# A nanobody against aminodeoxychorismate lyase

The nanobody covers a mixed surface of aminodeoxychorismate lyase from the Microgenomates group: an aromatic-rich strand, a neighbouring helix, and loops with both hydrophobic and charged residues. All structures and binding outcomes here are computational predictions, and none has been measured.

Target sequence: MELELAAKKAGLTQVEIITLASIIERESKGGKDSPIIAGILLKRWREGWPLQADATVQYALANQRNSMGKDWQEVDWWPTKLTKDDLKINSPYNTYQYKGLPPGPICNPGLASIEAIIYPQETDYWFYLSNSQGKIHYAKTAEEHSENIEKYLK

Starting nanobody: QVQLQESGGGLVQPGGSLRLSCAASGDLSNMDIVGWYRQAPGHQRELVAVKFAGDYTEYTESVKGRFTISRDNARKMVYLQMNSLKPEDTAVYYCNAVQFYGLSVFGDYDNYWGQGTQVTVSS

Structure prediction before any mutation:
């Protein structure tokens, strides 16, 4: 009820909120990071950037393997490096290949992720990454993001 | 693999204009970010302009309103239109393209630079 009114005030449909929240759910462990990541994703969406959310590619890969009858128990959603070829997967869920939101949610999001989309933190950040411990590092520029990759992922 | 080559530099009088071109040898459409940087003698290389895959562009303050970055993925070109040139714009200008892989837990990137083209603004 409060969420429906807040969604209307934010100018988002319930489907848009749930879809974005499902990405937050898979990209964040919660806390203060969820509103910041929400701010980044909303800004990218509104400015016409691809969201480039790894979780949407992981979801697309899982769907493709399911339709091929592969054993999903072997799929490691954490911490698996995506390849350049994985980022090219032909799926409307692939936010590296298609601008805008995926066609629908990639999971059932929790309330905190929904609230993060309704009450996002305004931010100058355009990028984020998560190290193997789940800590999120943010960046305003390509140079800062490349430095974060070098420092925290390599 | 992408190789970048700049052209269009040269000597120009204050108030003049130049258009820098950057030809890519590979597929430019997958680049998340294209940009122009410059380096004057005795200074560190600095950002001039950046254009993302979307409509977002960013310029260093000193060139806002005077310079315009654009990209043509079909022709594999990045451009920098430089108007109202000033002596302080004198530098070697470098074309840059970046592709990021993974925006979360597992990130990597390819970072490509051209060889540079000299722009000299003097009377």
């Amino acid at each position: 009820m409060e969420l429906e009114l807040a969604a209307k005030k934010a100018g988002l449909t319930q489907v848009e909120i749930i879809t974005l929240a499902s990405i937050i759910e898979r990209e964040s462990k919660g806390g203060k990071d969820s509103p910041i990541i929400a701010g980044i994703l909303l800004k990218r969406w509104r400015e016409g950037w691809p969201l480039q959310a790894d979780a949407t590619v992981q979801y697309a890969l899982a769907n493709q393997r399911n339709s091929m009858g592969k054993d999903w128990q072997e799929v490691d959603w954490w911490p698996t490096k995506l390849t350049k070829d994985d980022l090219k997967i032909n799926s409307p869920y692939n936010t590296y290949q298609y601008k805008g939101l995926p066609p629908g949610p990639i999971c059932n999001p929790g309330l905190a992720s929904i609230e993060a989309i309704i009450y996002p933190q305004e931010t100058d950040y355009w990028f984020y990454l998560s190290n193997s411990q789940g800590k999120i590092h943010y960046a305003k520029t390509a140079e800062e993001h490349s430095e974060n990759i070098e420092k925290y992922l390599k | 693999q992408v190789q970048l080559q700049e052209s269009g530099g040269g000597l120009v009088q204050p108030g003049g204009s130049l258009r820098l071109s950057c030809a890519a040898s590979g597929d430019l459409s997958n680049m998340d970010i294209v940009g122009w940087y410059r380096q004057a003698p005795g200074h560190q290389r600095e950002l001039v302009a950046v254009k993302f895959a979307g409509d977002y562009t960013e310029y260093t303050e000193s060139v806002k309103g005077r310079f315009t970055i654009s990209r043509d993925n079909a022709r594999k070109m990045v451009y920098l239109q430089m108007n109202s040139l000033k002596p302080e714009d004198t530098a070697v200008y470098y074309c840059n393209a970046v592709q990021f892989y993974g925006l979360s837990v597992f990130g990597d990137y390819d970072n490509y630079w051209g060889q540079g083209t000299q722009v000299t603004v003097s009377s």

Numbering is sequential along each chain and follows no antibody scheme. Replacements are always in the binder, and their contact partners belong to the target. Each mutant is built from and compared with the parent, the best design so far.

## 1. Tyr56Phe, Val98Trp, Leu103Phe

In CDR2, Tyr56 rests against target Trp49 and Trp126. In CDR3, Val98 has no steady partner, while Leu103 touches Gln52 and His145.

The mutant far outperforms the starting design in silico and becomes the parent. Phe56 meets Glu47 and Trp126, Trp98 reaches Ala142, Glu143 and Ser146, and Phe103 contacts Arg44, Gln52 and Tyr128. The larger rings probably bury more surface, though no single replacement can be credited.

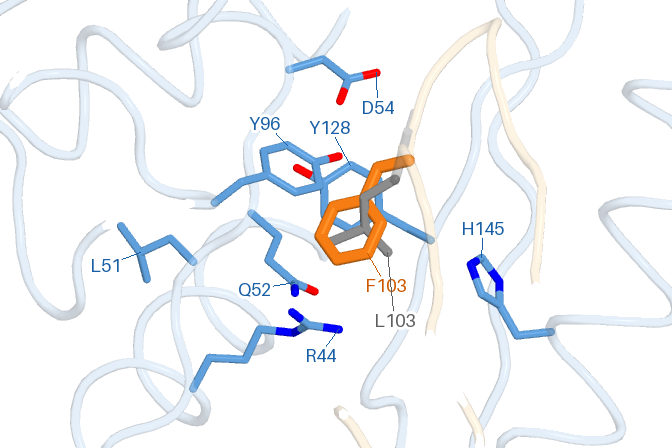
Leu103Phe, with the old side chain gray and the new orange, among blue target residues including Arg44, Gln52 and Tyr128. Throughout, dashed lines are the polar contacts of just the one model drawn; the description keeps to bonds found in a majority of the models.

## 2. Ile33Met, Trp98His, Asp108Ile

Ile33 in CDR1 touches target Trp49, Phe127 and Ala142. Trp98 lies on the helix, and Asp108 in CDR3 forms salt bridges with Lys84 and Lys154.

This combination falls far below the parent in silico, with no reliable pose. Lost charge pairing and reduced helix coverage are plausible causes.

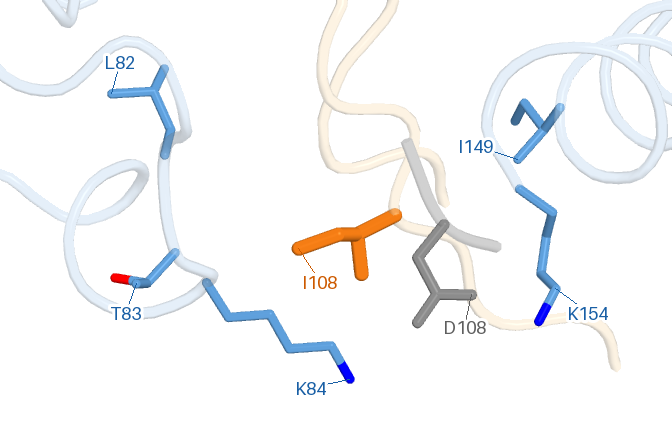
Asp108Ile with target Lys84, Ile149 and Lys154.

## 3. Gly102Tyr, Phe103Tyr, Asp108Pro

The backbone of Gly102 hydrogen-bonds to target Tyr96, Phe103 sits against Arg44, Gln52 and Tyr128, and Asp108 pairs with the lysines.

The mutant underperforms heavily and cannot be placed with confidence. Removing a flexible glycine while adding a rigid proline may distort CDR3.

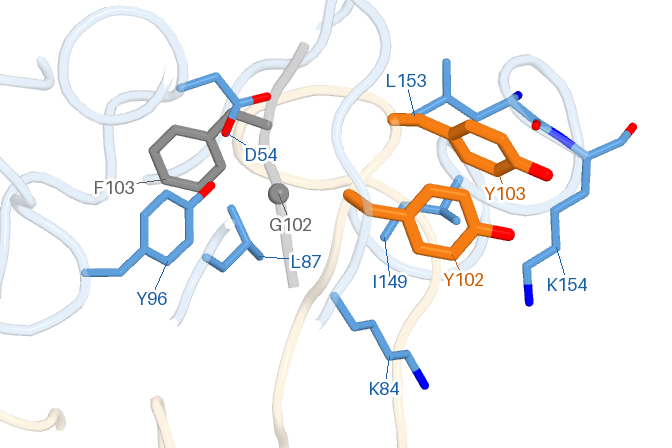
Phe103Tyr and Gly102Tyr laid onto the parent's pose, with target Asp54, Leu87 and Tyr96.

## 4. Gly54Gln, Gly102Ile, Tyr109Asn

Gly54 in CDR2 grazes target Glu47, Gly48 and Trp49, and Gly102 bonds to Tyr96. Tyr109 in CDR3 lies along Ser146, Ile149 and Glu150.

In silico, the result is far worse than the parent. No dependable pose emerges, so crowding at binder position 102 and lost helix packing remain conjectures.

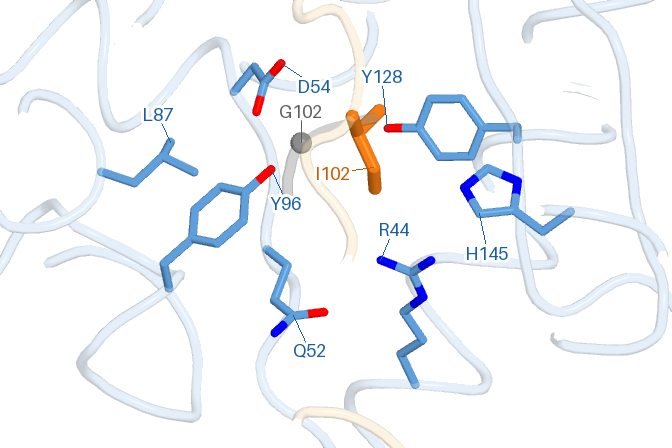
Gly102Ile with target Asp54, Leu87 and Tyr96.

## 5. Asp55Tyr, Phe100Leu, Asp108Val

Asp55 bonds backbone to backbone with target Glu47. Phe100 nestles among Phe127, Ala142, His145, Ser146 and Ile149, and Asp108 holds the lysines.

The mutant underperforms by a wide margin, and its placement is uncertain. Leucine may underfill the phenylalanine's site, and valine cannot form salt bridges.

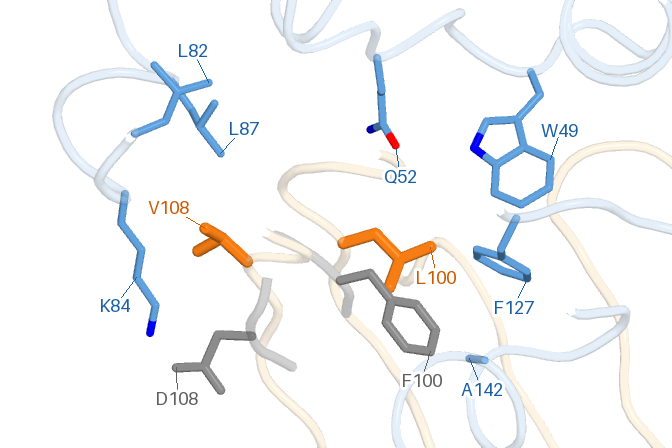
Phe100Leu and Asp108Val with target Lys84, Phe127 and Ala142.

## 6. Phe56Ser, Phe100Asp, Tyr101Ile

Phe56 touches target Glu47 and Trp126, Phe100 spans Phe127 and the helix, and Tyr101 leans on Lys84 and Leu87.

The parent outperforms this mutant in silico. Ser56 hydrogen-bonds to Glu47, Asp100 moves to Tyr96, and Ile101 takes over much of Phe100's site. That rearrangement suggests the site prefers a hydrophobic occupant.

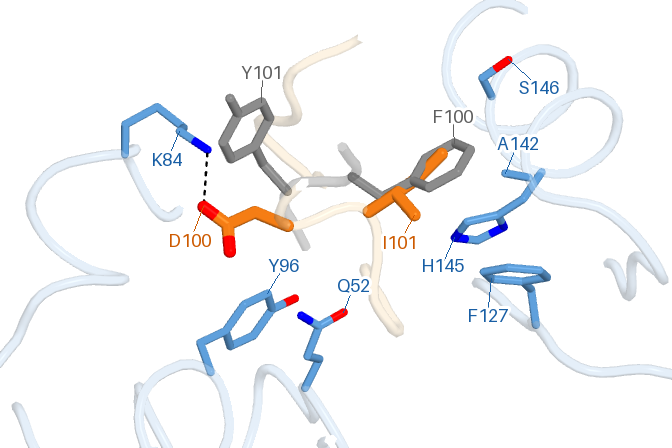
Phe100Asp and Tyr101Ile with target Tyr96, Phe127 and His145.

## 7. Trp98Val, Gly102Ser, Phe106Leu

Trp98 covers target Ala142, Glu143 and Ser146, Gly102 bonds to Tyr96, and Phe106 rests on Lys84.

Predicted performance drops sharply, leaving no trustworthy pose. Either the smaller hydrophobic side chains or the loss of glycine could be responsible.

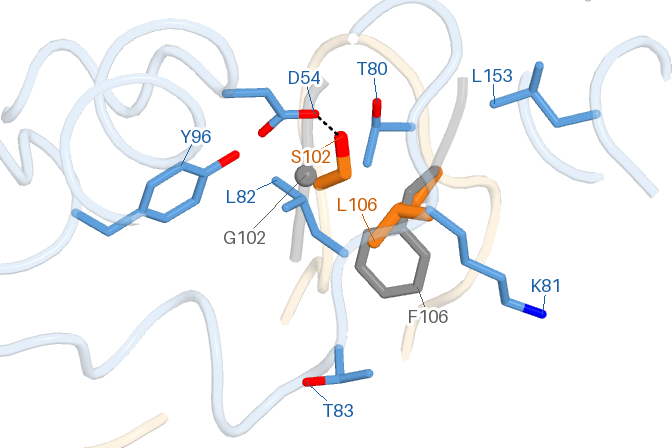
Phe106Leu and Gly102Ser with target Asp54, Leu82 and Tyr96.

## 8. Tyr101Phe, Phe103Tyr, Val105Thr

Tyr101 contacts target Lys84 and Leu87, and Phe103 contacts Arg44, Gln52 and Tyr128. Val105 pairs its backbone with that of Ser130.

This mutant outperforms the parent in silico, and all three replacements carry forward. Phe101 keeps the same partners. Tyr103 hydrogen-bonds to Glu27, packs against Asp54, Tyr128 and Leu129, and takes over the Ser130 pairing. Thr105 meets Thr80 and Lys81 and bonds to the Leu82 backbone. The new hydroxyls may together anchor the loop.

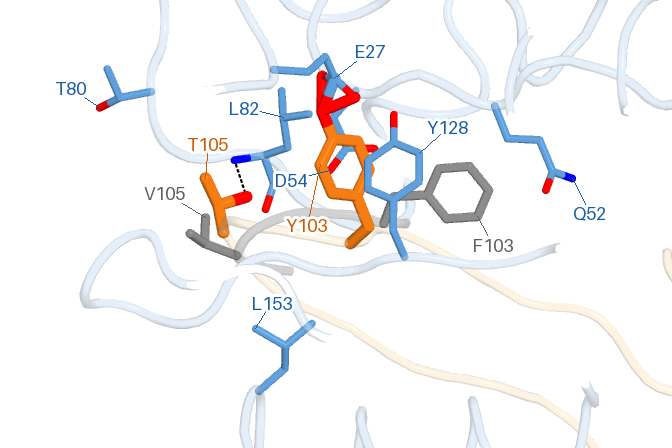
Phe103Tyr and Val105Thr with target Glu27, Thr80, Leu82 and Tyr128.

## 9. Ala53Ile, Phe56Arg, Tyr109Arg

Ala53 touches target Trp49, Phe56 meets Glu47 and Trp126, and Tyr109 lines the helix, hydrogen-bonding to Glu150.

The combination underperforms in silico. Ile53 adds Pro50 and Arg109 forms a salt bridge with Glu150, but Arg56 loses Glu47 and CDR1 sheds contacts. The new charge pair apparently cannot offset the losses.

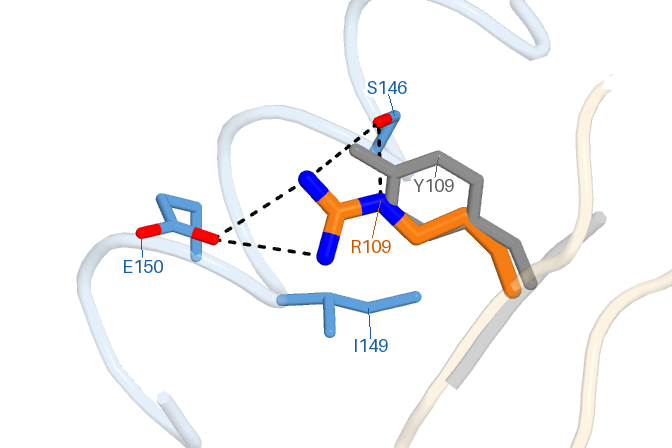
Tyr109Arg with target Ser146, Ile149 and Glu150.

## 10. Gly102Ala

Gly102 engages target Tyr96 through a backbone hydrogen bond.

With just one added methyl group, the mutant far underperforms the parent. Ala102 loses that bond and only brushes Asp54, Leu87 and Tyr96. The loop probably needs glycine's small size or backbone freedom, consistent with mutants 3, 4 and 7.

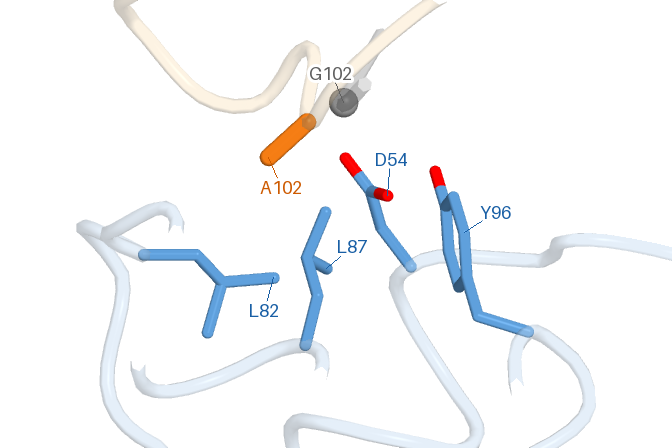
Gly102Ala with target Asp54, Leu82, Leu87 and Tyr96.

## 11. Thr105Gln

Thr105 sits against target Thr80 and Lys81 and hydrogen-bonds to the Leu82 backbone.

Glutamine underperforms threonine in silico. It leaves those partners and makes only glancing contact with Ser130 and Leu153. Although polar, it is probably too long to reproduce the bond.

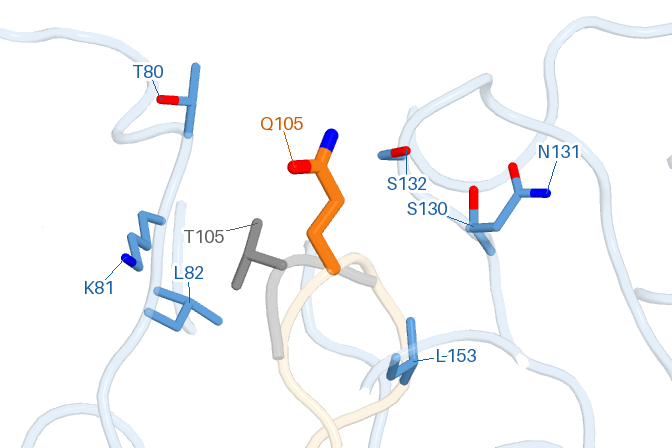
Thr105Gln with target Thr80, Leu82, Ser130 and Leu153.

## 12. Asp108Thr

Asp108 pairs its negative charge with target Lys84 and Lys154.

Here the parent comes out ahead in silico. Neutral Thr108 scarcely reaches Ile149 and Lys154, and the salt bridges vanish. Charge complementarity seems to matter, which also fits mutants 2, 3 and 5.

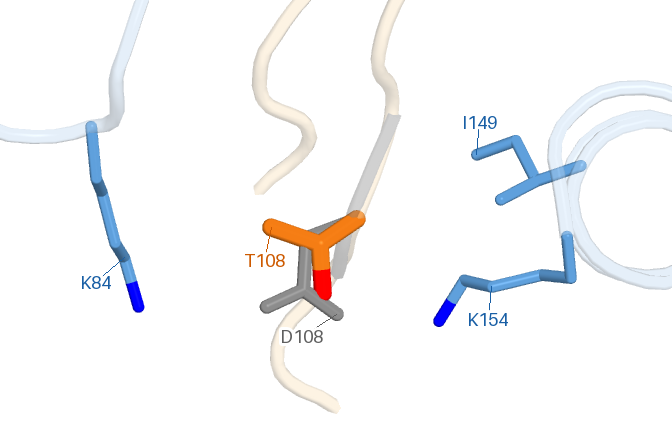
Asp108Thr with target Lys84, Ile149 and Lys154.

## 13. Phe52Glu, Tyr103Leu, Tyr109Phe

Phe52 in CDR2 touches target Trp49 and Trp126. Tyr103 hydrogen-bonds to Glu27, and Tyr109 to Glu150.

The mutant underperforms severely in silico. Glu52 retains only Trp49, Leu103 shifts to Gln52, and Phe109 keeps its packing without the hydrogen bond. The missing hydroxyls and a charge beside tryptophan may all contribute.

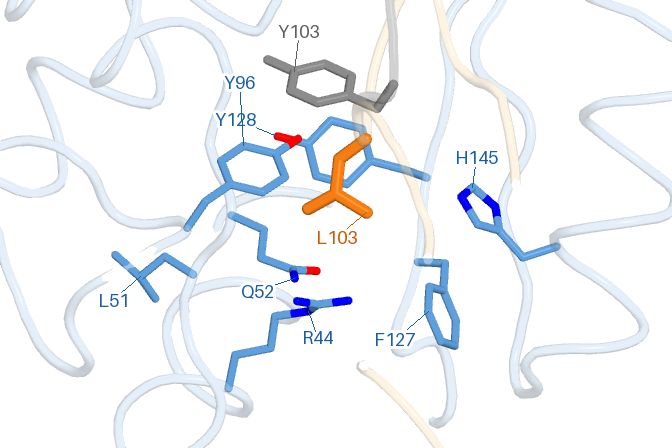
Tyr103Leu with target Gln52, Tyr96 and Tyr128.

## 14. Trp98Met

Trp98 lies across target Ala142, Glu143 and Ser146.

Methionine fares far worse in silico, merely skimming Ala142 and Ser146. A broad ring seems necessary to cover this helix face, in keeping with the histidine and valine variants.

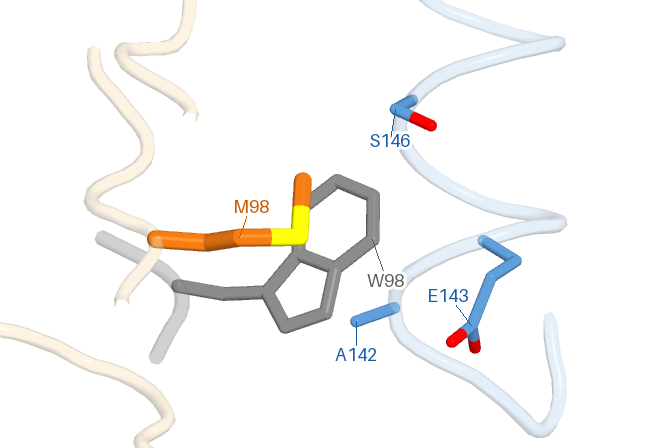
Trp98Met with target Ala142, Glu143 and Ser146.

## 15. Thr105Tyr

Thr105 contacts the target loop from Thr80 to Leu82.

The mutant underperforms in silico, and Tyr105 keeps only Thr80. As with glutamine, the polar group probably extends too far to bond with the Leu82 backbone.

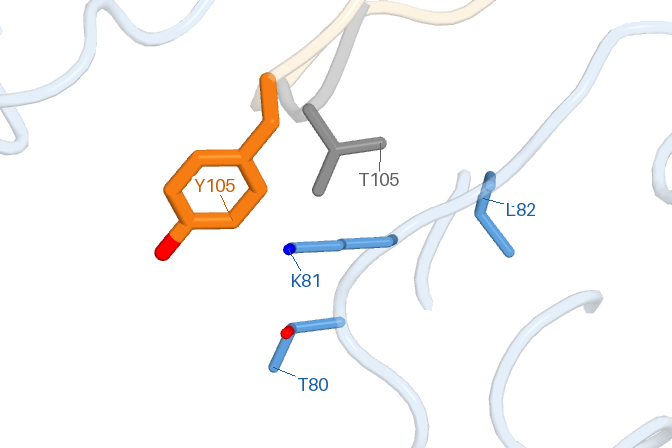
Thr105Tyr with target Thr80, Lys81 and Leu82.

## 16. Asp55Glu, Phe100Leu, Tyr103Trp

Asp55 pairs with the backbone of target Glu47, Phe100 bridges Phe127 and the helix, and Tyr103 bonds to Glu27, Asp54 and Ser130.

The parent far outperforms this mutant in silico. Glu55 preserves its pairing, but Leu100 keeps only Phe127, and Trp103 trades Glu27 and Ser130 for partners including Arg44 and Gln52. Either CDR3 replacement could explain the drop.

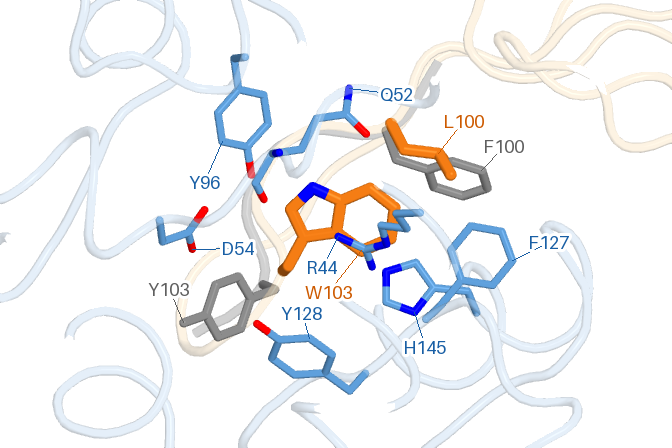
Tyr103Trp and Phe100Leu with target Arg44, Gln52, Phe127 and His145.

## 17. Phe52Ser

Phe52 rests against target Trp49 and Trp126.

The serine mutant outperforms the parent in silico and replaces it. Ser52 touches only Trp49, while binder Asp32 loses Trp49 and binder Ile33 loses Phe127. These contacts do not explain the gain.

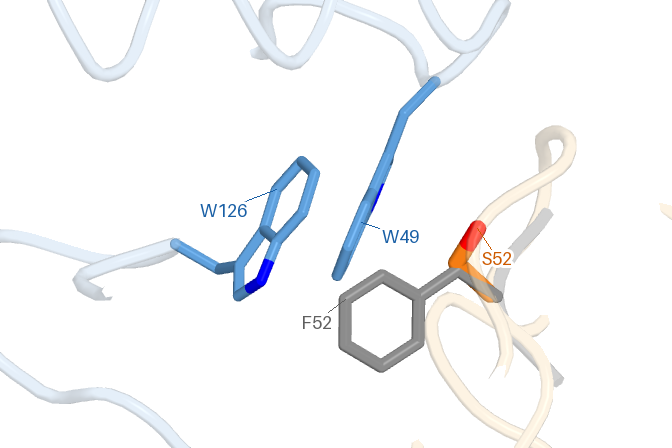
Phe52Ser with target Trp49 and Trp126.

## What this target wants from a binder

Mutant 17 is the best design overall, with a confidently predicted interface, and it far outperforms the start in silico. It carries Phe52Ser, Tyr56Phe, Val98Trp, Tyr101Phe, Leu103Tyr and Val105Thr.

Final nanobody: QVQLQESGGGLVQPGGSLRLSCAASGDLSNMDIVGWYRQAPGHQRELVAVKSAGDFTEYTESVKGRFTISRDNARKMVYLQMNSLKPEDTAVYYCNAWQFFGYSTFGDYDNYWGQGTQVTVSS

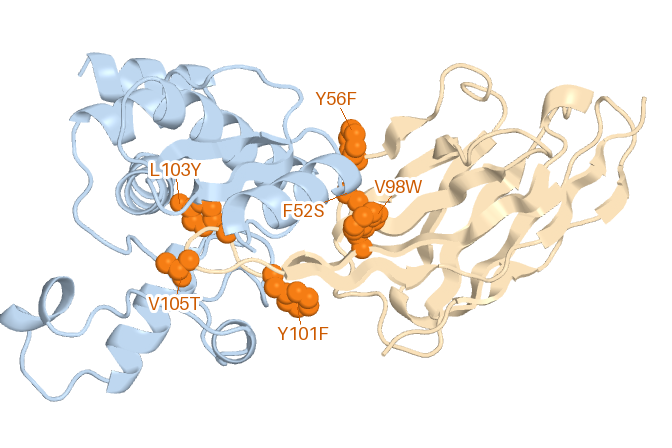
The final complex, with the target pale blue, the binder pale orange and side chains that differ from the start as orange spheres.

The predictions favor an interface carried mainly by CDR3. Single replacements give the firmest guidance: broad Trp98 on the target helix, Gly102 beside target Tyr96, short polar Thr105 at the target Leu82 backbone, and acidic Asp108 paired with target Lys84 and Lys154.

Combined replacements suggest, less firmly, that the binder needs aromatic Phe100 between strand and helix, with Tyr103 and Tyr109 supplying both packing and hydrogen bonds. In CDR2, serine is favored over phenylalanine at position 52.

The predictions argue against adding a side chain at binder position 102, shrinking the aromatic residues at 98 or 100, lengthening residue 105, or neutralizing residue 108.